The target was a KTSC domain-containing protein from Pseudomonadota.

Target sequence: MDMKRIHSGRLRAIGYDARGRQLQVELDDGTVLLYANVGDEIWRRFSSSGSAWSYYRDNIEEEFAARRITGGNADEPKKNPLDDLWQKP

Starting antibody Fv: VH: QVQLVQSGAEVKKPGASVKVSCKASGYTFTKHFIHWVRQAPGQGLEWMGYIIPNDGYASYHQNFKDRVTMTRDTSISTAYMELSRLRSDDTAVYYCARLDKSLPGSRAFAIWGQGTTVTVSS VL: DIVMSQSPSSLSASVGDRVTITCKSSQSIYDSLYGKNHLAWYQQKPGKSPKLLIYWASTRVSGVPDRFSGSGSGTDFTLTISSLQPEDFATYYCQQSLAPTTFGQGTKLEIK

Computed backbone of the complex, before any changes:
Amino acid sequence: MDMKRIHSGRLRAIGYDARGRQLQVELDDGTVLLYANVGDEIWRRFSSSGSAWSYYRDNIEEEFAARRITGGNADEPKKNPLDDLWQKP
Amino acid sequence: QVQLVQSGAEVKKPGASVKVSCKASGYTFTKHFIHWVRQAPGQGLEWMGYIIPNDGYASYHQNFKDRVTMTRDTSISTAYMELSRLRSDDTAVYYCARLDKSLPGSRAFAIWGQGTTVTVSS
Amino acid sequence: DIVMSQSPSSLSASVGDRVTITCKSSQSIYDSLYGKNHLAWYQQKPGKSPKLLIYWASTRVSGVPDRFSGSGSGTDFTLTISSLQPEDFATYYCQQSLAPTTFGQGTKLEIK
Repeated sequence: MDMKRIHSGRLRAIGYDARGRQLQVELDDGTVLLYANVGDEIWRRFSSSGSAWSYYRDNIEEEFAARRITGGNADEPKKNPLDDLWQKP
Repeated sequence: QVQLVQSGAEVKKPGASVKVSCKASGYTFTKHFIHWVRQAPGQGLEWMGYIIPNDGYASYHQNFKDRVTMTRDTSISTAYMELSRLRSDDTAVYYCARLDKSLPGSRAFAIWGQGTTVTVSS
Repeated sequence: DIVMSQSPSSLSASVGDRVTITCKSSQSIYDSLYGKNHLAWYQQKPGKSPKLLIYWASTRVSGVPDRFSGSGSGTDFTLTISSLQPEDFATYYCQQSLAPTTFGQGTKLEIK
């Protein structure tokens, strides 16, 4: 599915598959979640929200079931191996 | 104390409509879906749909989509479920219910209204 | 819809008995994100709304007595009451929420 880059709270990308009724989000830590049974109208409201992070936390995160995706936009190869060294005192 | 308080019992004729209210208190009404669930006498629980109080969007189970309308009034923190073209097999207790976000990811209904008995008889 | 089948439909028992109620889903209700099953158990007494007892198949809601325990995985789940008390005579329902919510038909627990 096509992903739209965004920057809202922890959200970094969002996408939707209307045929499968599936919503995909990518978080700031590279985690990619696929939410099931999400209707078109939820997607329309989410994707046009001026506060996508708040919309997600209020309306999606707890109301729809999700699974973690492997090999998507949030796979571990995107993580820079040196980031951990710079985070450690 | 999160509460959902529903309107009183209704007796209706076949072909009529009924509108059940569900008044929320103890939390921010616009931050949680209100789900509706019914229970016919001696039967199990049947999920009907939900409303998003923030914007008024409602989603219905396929079995009810032709006859149910879910609405809300945010000024009084109240959700409504209206069922039209009533039949005798719509006789049931109708509940509003909400998830508890302190039970993360579970999607279990921790919070229920007291129920509204709707009797459809000729 | 995911069909939830409970057994038995009714059960007679005495105070102090151990009882087991089973619930079977028509397909897996496993949530790979949480590593748990989307199964809840409710208690309902006549004229009252359902009361959530257990979520994630085995996690008790705060304040629910230790005598209630849930187990199972995949498609087969059980609610066990280890020593029945007078207040436990009720109807019990299972629920899945991996897909749009469906409930079992209920198990009525009666005094023998």

All structures and binding outcomes described here came from computation, and none was measured in an experiment.

## Mutant 1: H:F33S + H:L99I

In the starting design, which served as the first reference, H:Phe33 of CDR-H1 rested against Asn59, Glu63 and Phe64, and H:Leu99 of CDR-H3 against Glu63. (H: and L: mark the heavy and light chains, target residues have no prefix, and each chain is numbered sequentially.)

The predicted effect of the two substitutions was negative. The serine hydrogen-bonded to Glu63 but reached neither Asn59 nor Phe64, and the isoleucine only grazed the target. New contacts from CDR-H2 to Tyr55 and Asn59 apparently could not repay the lost packing.

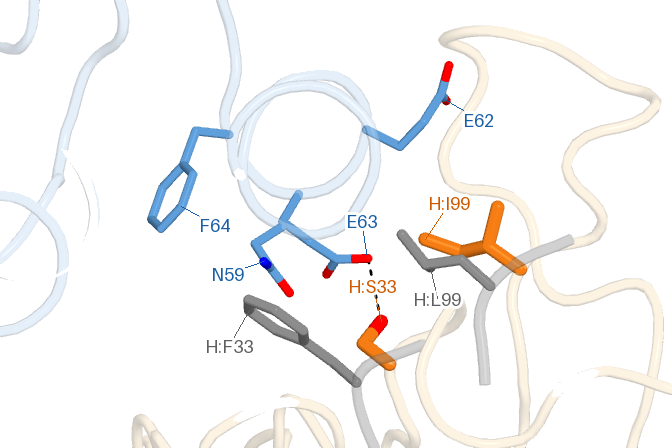
H:F33S + H:L99I beside Asn59, Glu63 and Phe64, with old side chains gray, new ones orange and target residues blue. Dashes in these pictures mark polar contacts in a single prediction; some don't hold up in repeat predictions, and the text doesn't count them.

## Mutant 2: H:Y50D + H:R107K

H:Tyr50 lay at the fringe of Ile42 and Phe64, while H:Arg107 hydrogen-bonded to the Glu63 backbone and leaned on Glu63 and Phe64. The mutant was predicted to bind far more weakly and could not be placed reliably on the target. Lysine may have been a poor substitute for the flat guanidinium group, or aspartate unwelcome near nonpolar side chains.

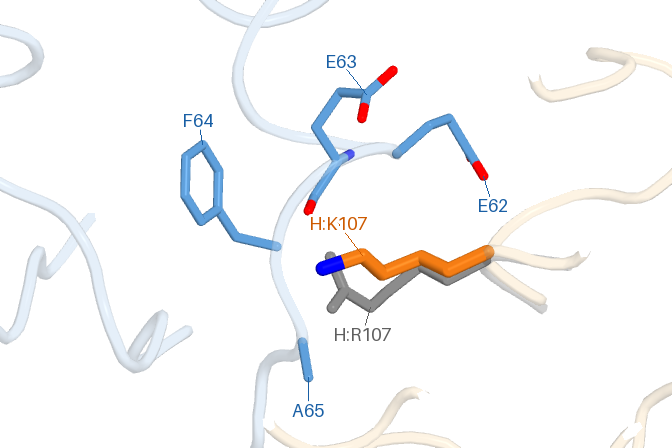
H:R107K overlaid on the reference pose, near Glu63 and Phe64.

## Mutant 3: H:K101E

This substitution reversed the charge of H:Lys101, a CDR-H3 residue that donated hydrogen bonds to the backbone of Arg57 and Asp58 and lay along Glu62. It was expected to reduce affinity greatly, and no dependable complex emerged. Glutamate cannot donate those bonds and was probably repelled by Asp58 and Glu62.

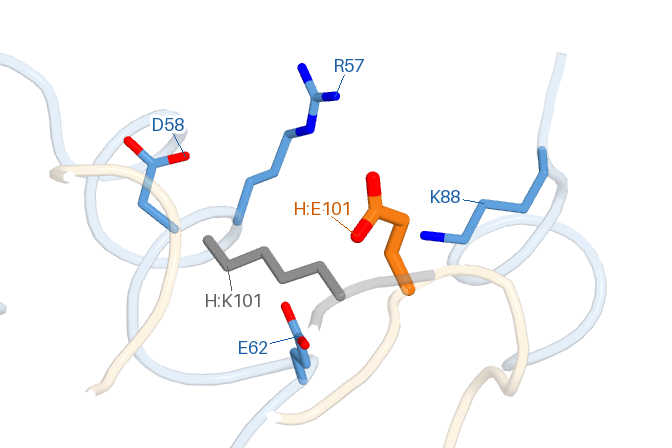
H:K101E with Arg57, Asp58 and Glu62.

## Mutant 4: H:F33A + H:P104G

Alanine replaced the ring that covered Asn59, Glu63 and Phe64, and glycine replaced a CDR-H3 proline that only brushed Glu62. The pair was far inferior by the score, with an uncertain binding orientation. Lost aromatic packing and a more flexible loop were both plausible causes.

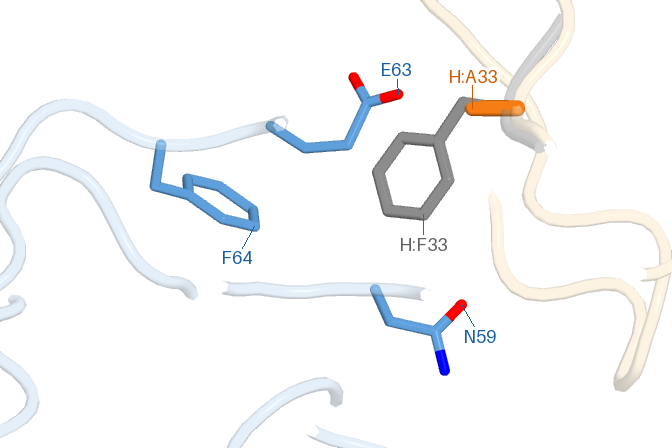
H:F33A overlaid on the reference pose, near Asn59, Glu63 and Phe64.

## Mutant 5: H:Y57R + H:P104S

H:Tyr57 of CDR-H2 lay across Glu41, Ile42 and Arg45 on a target helix, whereas H:Pro104 had only its marginal contact with Glu62. The predicted effect was strongly negative, and the new contacts could not be established. Arginine may have been repelled by Arg45, although the loss of proline could also have mattered.

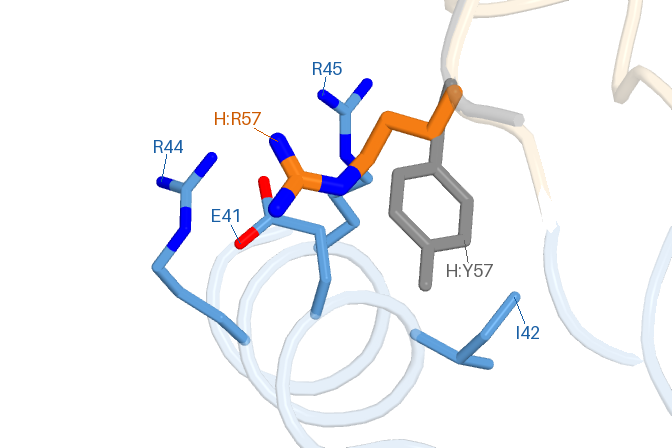
H:Y57R overlaid on the reference pose, beside Glu41, Ile42 and Arg45.

## Mutant 6: H:F33Y + L:D31I

A hydroxyl was added to the ring facing Asn59, Glu63 and Phe64, and isoleucine replaced L:Asp31, which skimmed Ala66 from CDR-L1. Much weaker binding was predicted, with no trustworthy arrangement of the partners. The hydroxyl may have lacked a hydrogen-bonding partner, or isoleucine may have disturbed the light-chain loop.

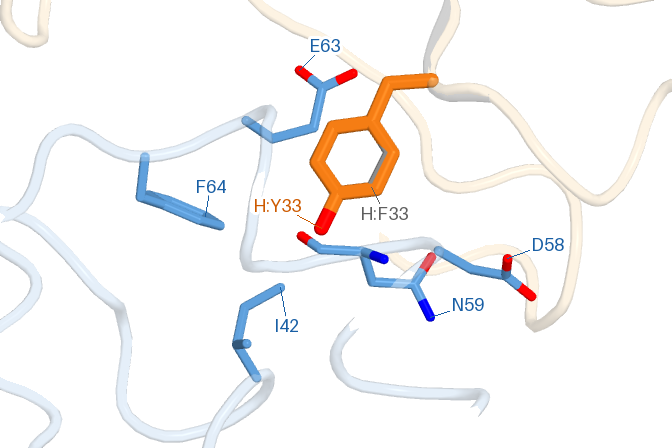
H:F33Y overlaid on the reference pose, among Ile42, Asn59, Glu63 and Phe64.

## Mutant 7: H:R107S

H:Arg107, which held the Glu63 backbone and packed against Glu63 and Phe64, was this time changed alone. The substitution was expected to reduce affinity sharply, so the starting design remained the reference. Although the mutant's geometry was unresolved, serine was probably too short to supply either interaction.

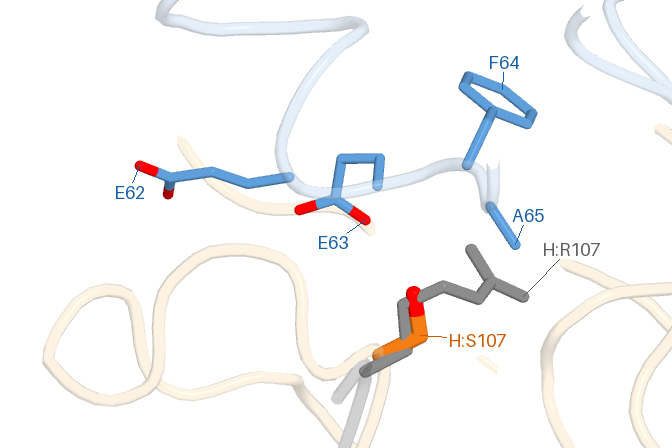
H:R107S with Glu62, Glu63, Phe64 and Ala65.

## Mutant 8: H:P104R + L:L33V

H:Pro104 scarcely reached Glu62, and L:Leu33 of CDR-L1 touched the target's Leu33 and Ala66. This mutant was predicted to bind more tightly and became the reference.

H:Arg104 lay against Trp86, while L:Val33 met Ala66, Arg67, Arg68 and Pro81. In addition, H:Lys101 formed a salt bridge with Asp58, and L:Tyr34 reached Asn80. Wider engagement of the target's C-terminal segment probably helped, but neither substitution could be credited alone.

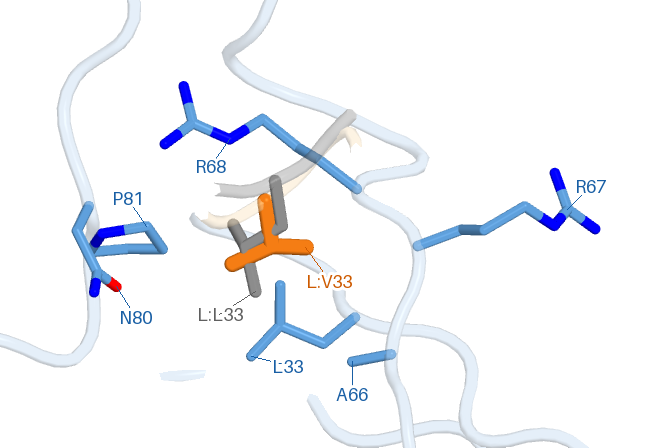
L:L33V near Ala66, Arg67, Arg68 and Pro81, with the earlier binder overlaid on the mutant's pose.

## Mutant 9: H:R104P + L:Y34R

H:Arg104, in contact with Trp86, reverted to proline, and L:Tyr34, in contact with Asn80, became arginine. By the score, the result was far inferior to the reference. The proline again only brushed Glu62, while L:Arg34 kept the Asn80 contact and formed a salt bridge with Glu62. That ion pair apparently did not offset losing the Trp86 contact, the tyrosine ring or both.

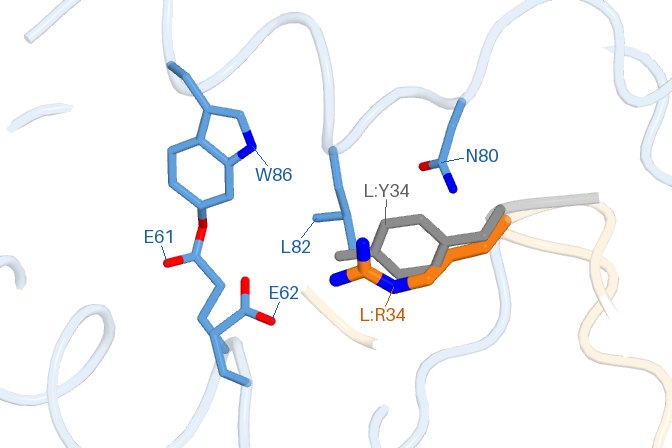
L:Y34R with Glu62, Asn80, Leu82 and Trp86.

## Mutant 10: L:G35N

Asparagine replaced L:Gly35, which made only glancing contact with Lys78. The predicted effect was essentially neutral, and the reference was kept. The new side chain engaged Lys78 no further, suggesting a peripheral position. A backbone hydrogen bond from H:Asp55 to Arg45 disappeared at no evident cost.

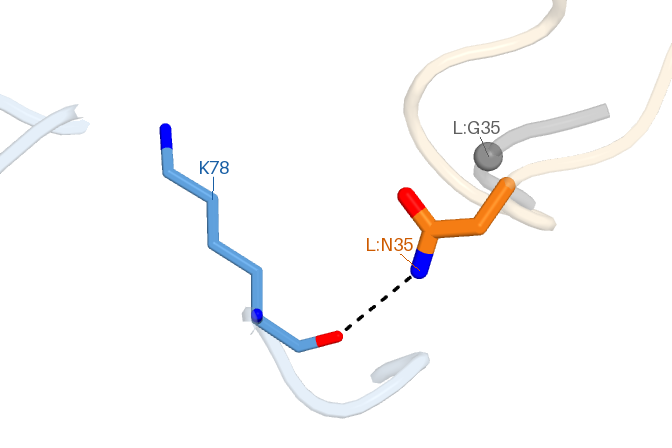
L:G35N beside Lys78.

## Mutant 11: H:F33W

The phenyl ring against Asn59, Glu63 and Phe64 was enlarged to an indole. This single substitution was expected to enhance affinity and was carried into the reference.

H:Trp33 retained those partners, extended to Ile42 and hydrogen-bonded to Asn59, while H:Ile52 lost its packing against Ile42. Indole probably suited this mixed surface because it combines a broad nonpolar face with a hydrogen-bond donor in the ring itself.

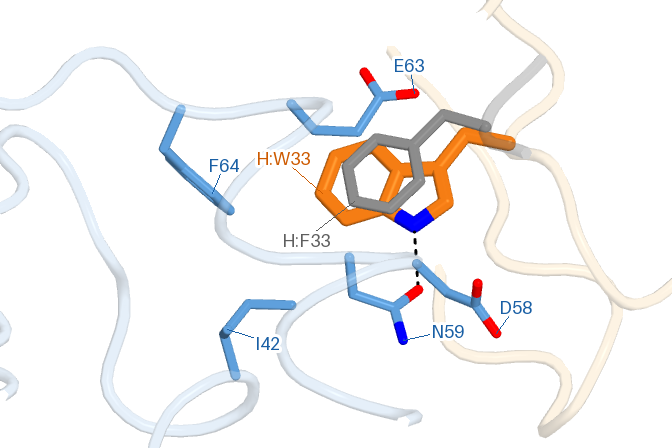
H:F33W among Ile42, Asn59, Glu63 and Phe64.

## Mutant 12: H:W33A + H:L99I

H:Trp33 spanned Ile42, Asn59, Glu63 and Phe64, and H:Leu99 lay against Glu62 and Glu63. Replacing both had a strongly negative predicted effect and left no credible model of the complex. Removing the indole probably opened a gap, and the branching of isoleucine may have added a poor fit.

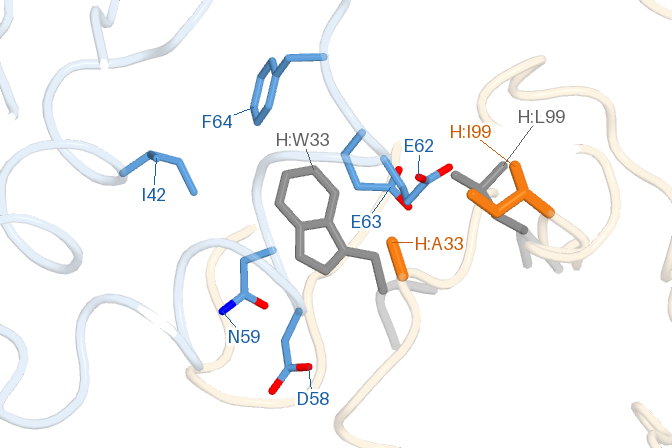
H:W33A + H:L99I with Ile42, Asn59, Glu62, Glu63 and Phe64.

## Mutant 13: L:S32D + L:Y34W

L:Ser32 sat at the edge of Arg67 and Arg68, while L:Tyr34 hydrogen-bonded to Glu61 and touched Asn80 and Leu82. Predicted affinity was about unchanged, and neither substitution was retained. The aspartate met Arg67 and bonded to the Arg68 backbone, and the tryptophan preserved the packing but lost the Glu61 bond. Gain and loss may have cancelled.

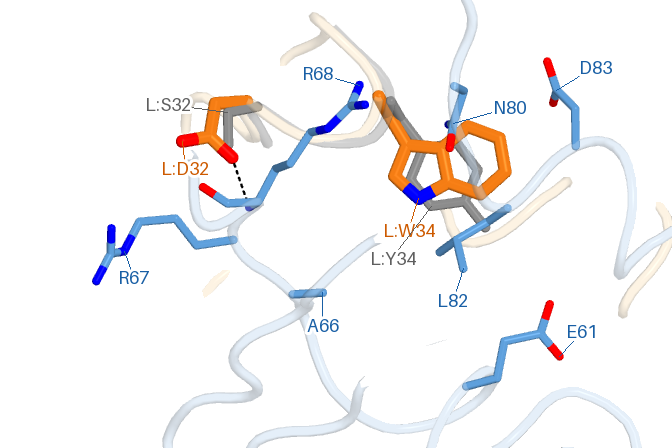
L:S32D + L:Y34W with Glu61, Arg67, Arg68, Asn80 and Leu82.

## Mutant 14: H:W33F + H:L99T

H:Trp33, with its added reach to Ile42 and bond to Asn59, returned to phenylalanine, and threonine replaced the leucine against Glu62 and Glu63. The mutant was predicted to bind much more weakly, and its placement was uncertain. Since phenylalanine had supported a defined complex earlier, the shorter, polar threonine may have compounded the loss of the indole.

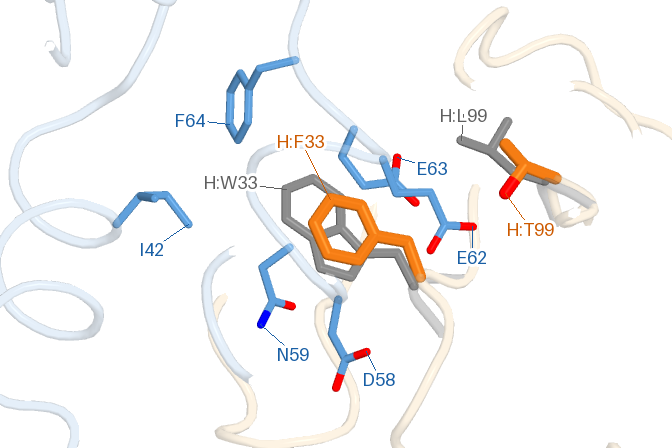
H:W33F + H:L99T overlaid on the reference pose, near Ile42, Asn59, Glu62 and Glu63.

## Mutant 15: H:I52L + L:D31N

H:Ile52 now only skirted Ile42, Tyr55 and Asn59, and L:Asp31 was similarly loose against Ala65 and Ala66. The mutant was superior by the score and replaced the reference.

H:Leu52 packed against Ile42, and L:Asn31 hydrogen-bonded to the Ala66 backbone. L:Tyr34 also bonded to that backbone and L:Val33 reached Ile69, while light-chain contacts with Asn37, Asn80 and Pro81 were lost. Leucine's shape may have fitted better beside the indole, and asparagine can donate a hydrogen bond where aspartate cannot, but their contributions were not separated.

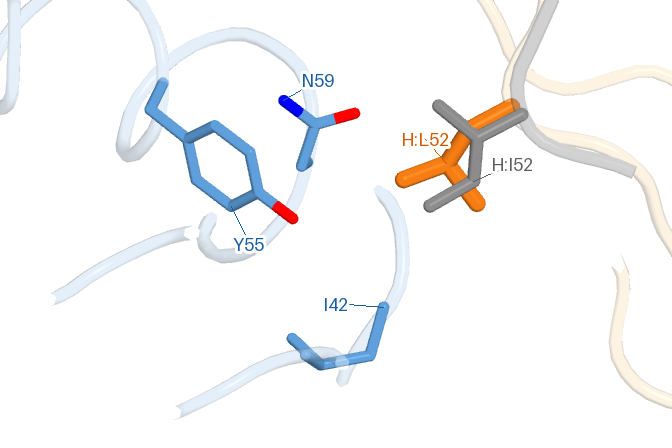
H:I52L with Ile42, Tyr55 and Asn59.

## Mutant 16: H:D55S + L:Y34H

H:Asp55 of CDR-H2 formed a salt bridge with Arg45, while L:Tyr34 bonded to the Ala66 backbone and rested on Ala66 and Leu82. Together the substitutions were expected to reduce affinity severely. No reliable structure was obtained, but serine could not have kept the ion pair, and histidine may have been too short to replace tyrosine.

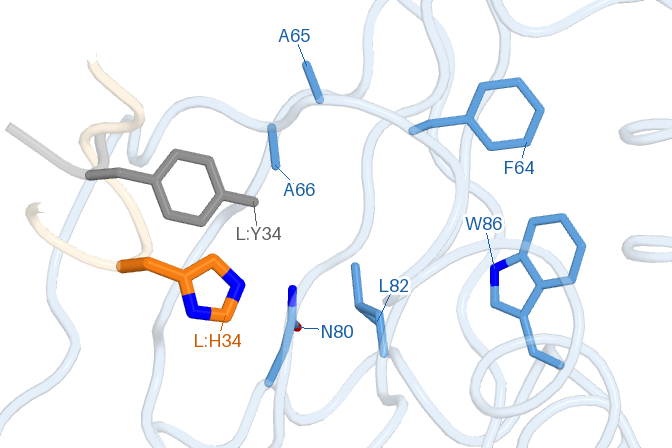
L:Y34H near Ala66, Asn80 and Leu82.

## Mutant 17: L:Y34H + L:L98T

The tyrosine against Ala66 and Leu82 again became histidine, now with threonine replacing L:Leu98, which leaned on Arg67 from CDR-L3. Far weaker binding was predicted, and the reference stood.

The histidine only grazed Asn80 and Leu82, and the threonine found no lasting partner. H:His32 lost its bond to Glu62 and H:Arg107 its contact with Ala65, although H:Lys101 regained a salt bridge with Asp58. The smaller light-chain residues appeared to loosen the interface beyond their own sites.

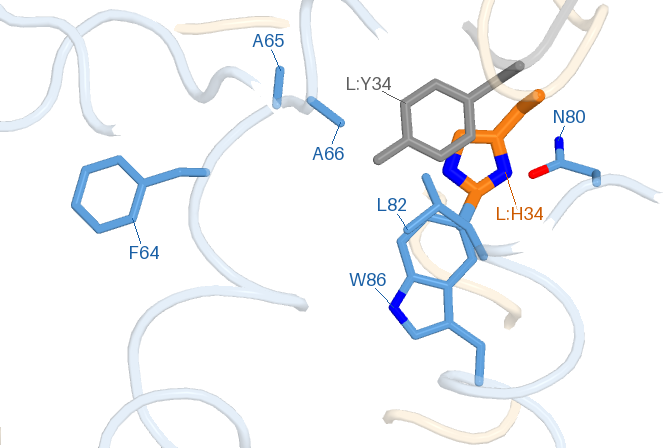
L:Y34H with Phe64, Ala66, Asn80 and Leu82.

## The final design and the target's preferences

The best design was mutant 15, which carried H:F33W + H:I52L + H:P104R + L:D31N + L:L33V. Its interface was modelled with confidence, and it was predicted to bind far more tightly than the starting design.

Final sequence: VH: QVQLVQSGAEVKKPGASVKVSCKASGYTFTKHWIHWVRQAPGQGLEWMGYILPNDGYASYHQNFKDRVTMTRDTSISTAYMELSRLRSDDTAVYYCARLDKSLRGSRAFAIWGQGTTVTVSS VL: DIVMSQSPSSLSASVGDRVTITCKSSQSIYNSVYGKNHLAWYQQKPGKSPKLLIYWASTRVSGVPDRFSGSGSGTDFTLTISSLQPEDFATYYCQQSLAPTTFGQGTKLEIK

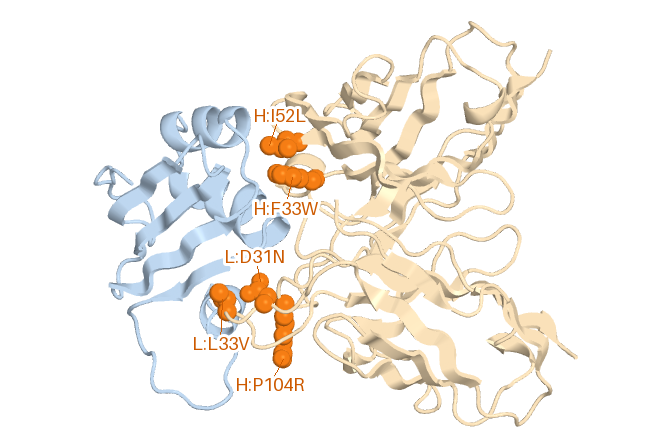
The whole final complex, with the target pale blue, the binder pale orange and the side chains that differ from the start as orange spheres.

The predictions favored positive charges and hydrogen-bond donors along the acidic stretch from Asp58 to Glu63. Single substitutions pointed most clearly to H:Lys101 and H:Arg107, while H:Lys31, H:His32 and H:His35 made polar contacts that were never varied. They also favored tryptophan at H:33, spanning Ile42, Asn59, Glu63 and Phe64, which was the only gain traced to one substitution.

Evidence elsewhere came from paired substitutions and was less certain. In the heavy chain it favored leucines at H:52 and H:99 for packing, H:Asp55 and H:Tyr57 against the helix bearing Arg45, and H:Arg104, which in the final model paired with Asp83. In the light chain it favored L:Asn31 and L:Tyr34 bonding to the Ala66 backbone, with nonpolar L:Val33 and L:Leu98 against the adjoining strand.

The predictions disfavored an acid at H:101 and a short side chain at H:107, as well as combinations that shrank H:33, put a β-branched residue at H:99 or placed histidine at L:34. New polar contacts were favored mainly when good packing came with them.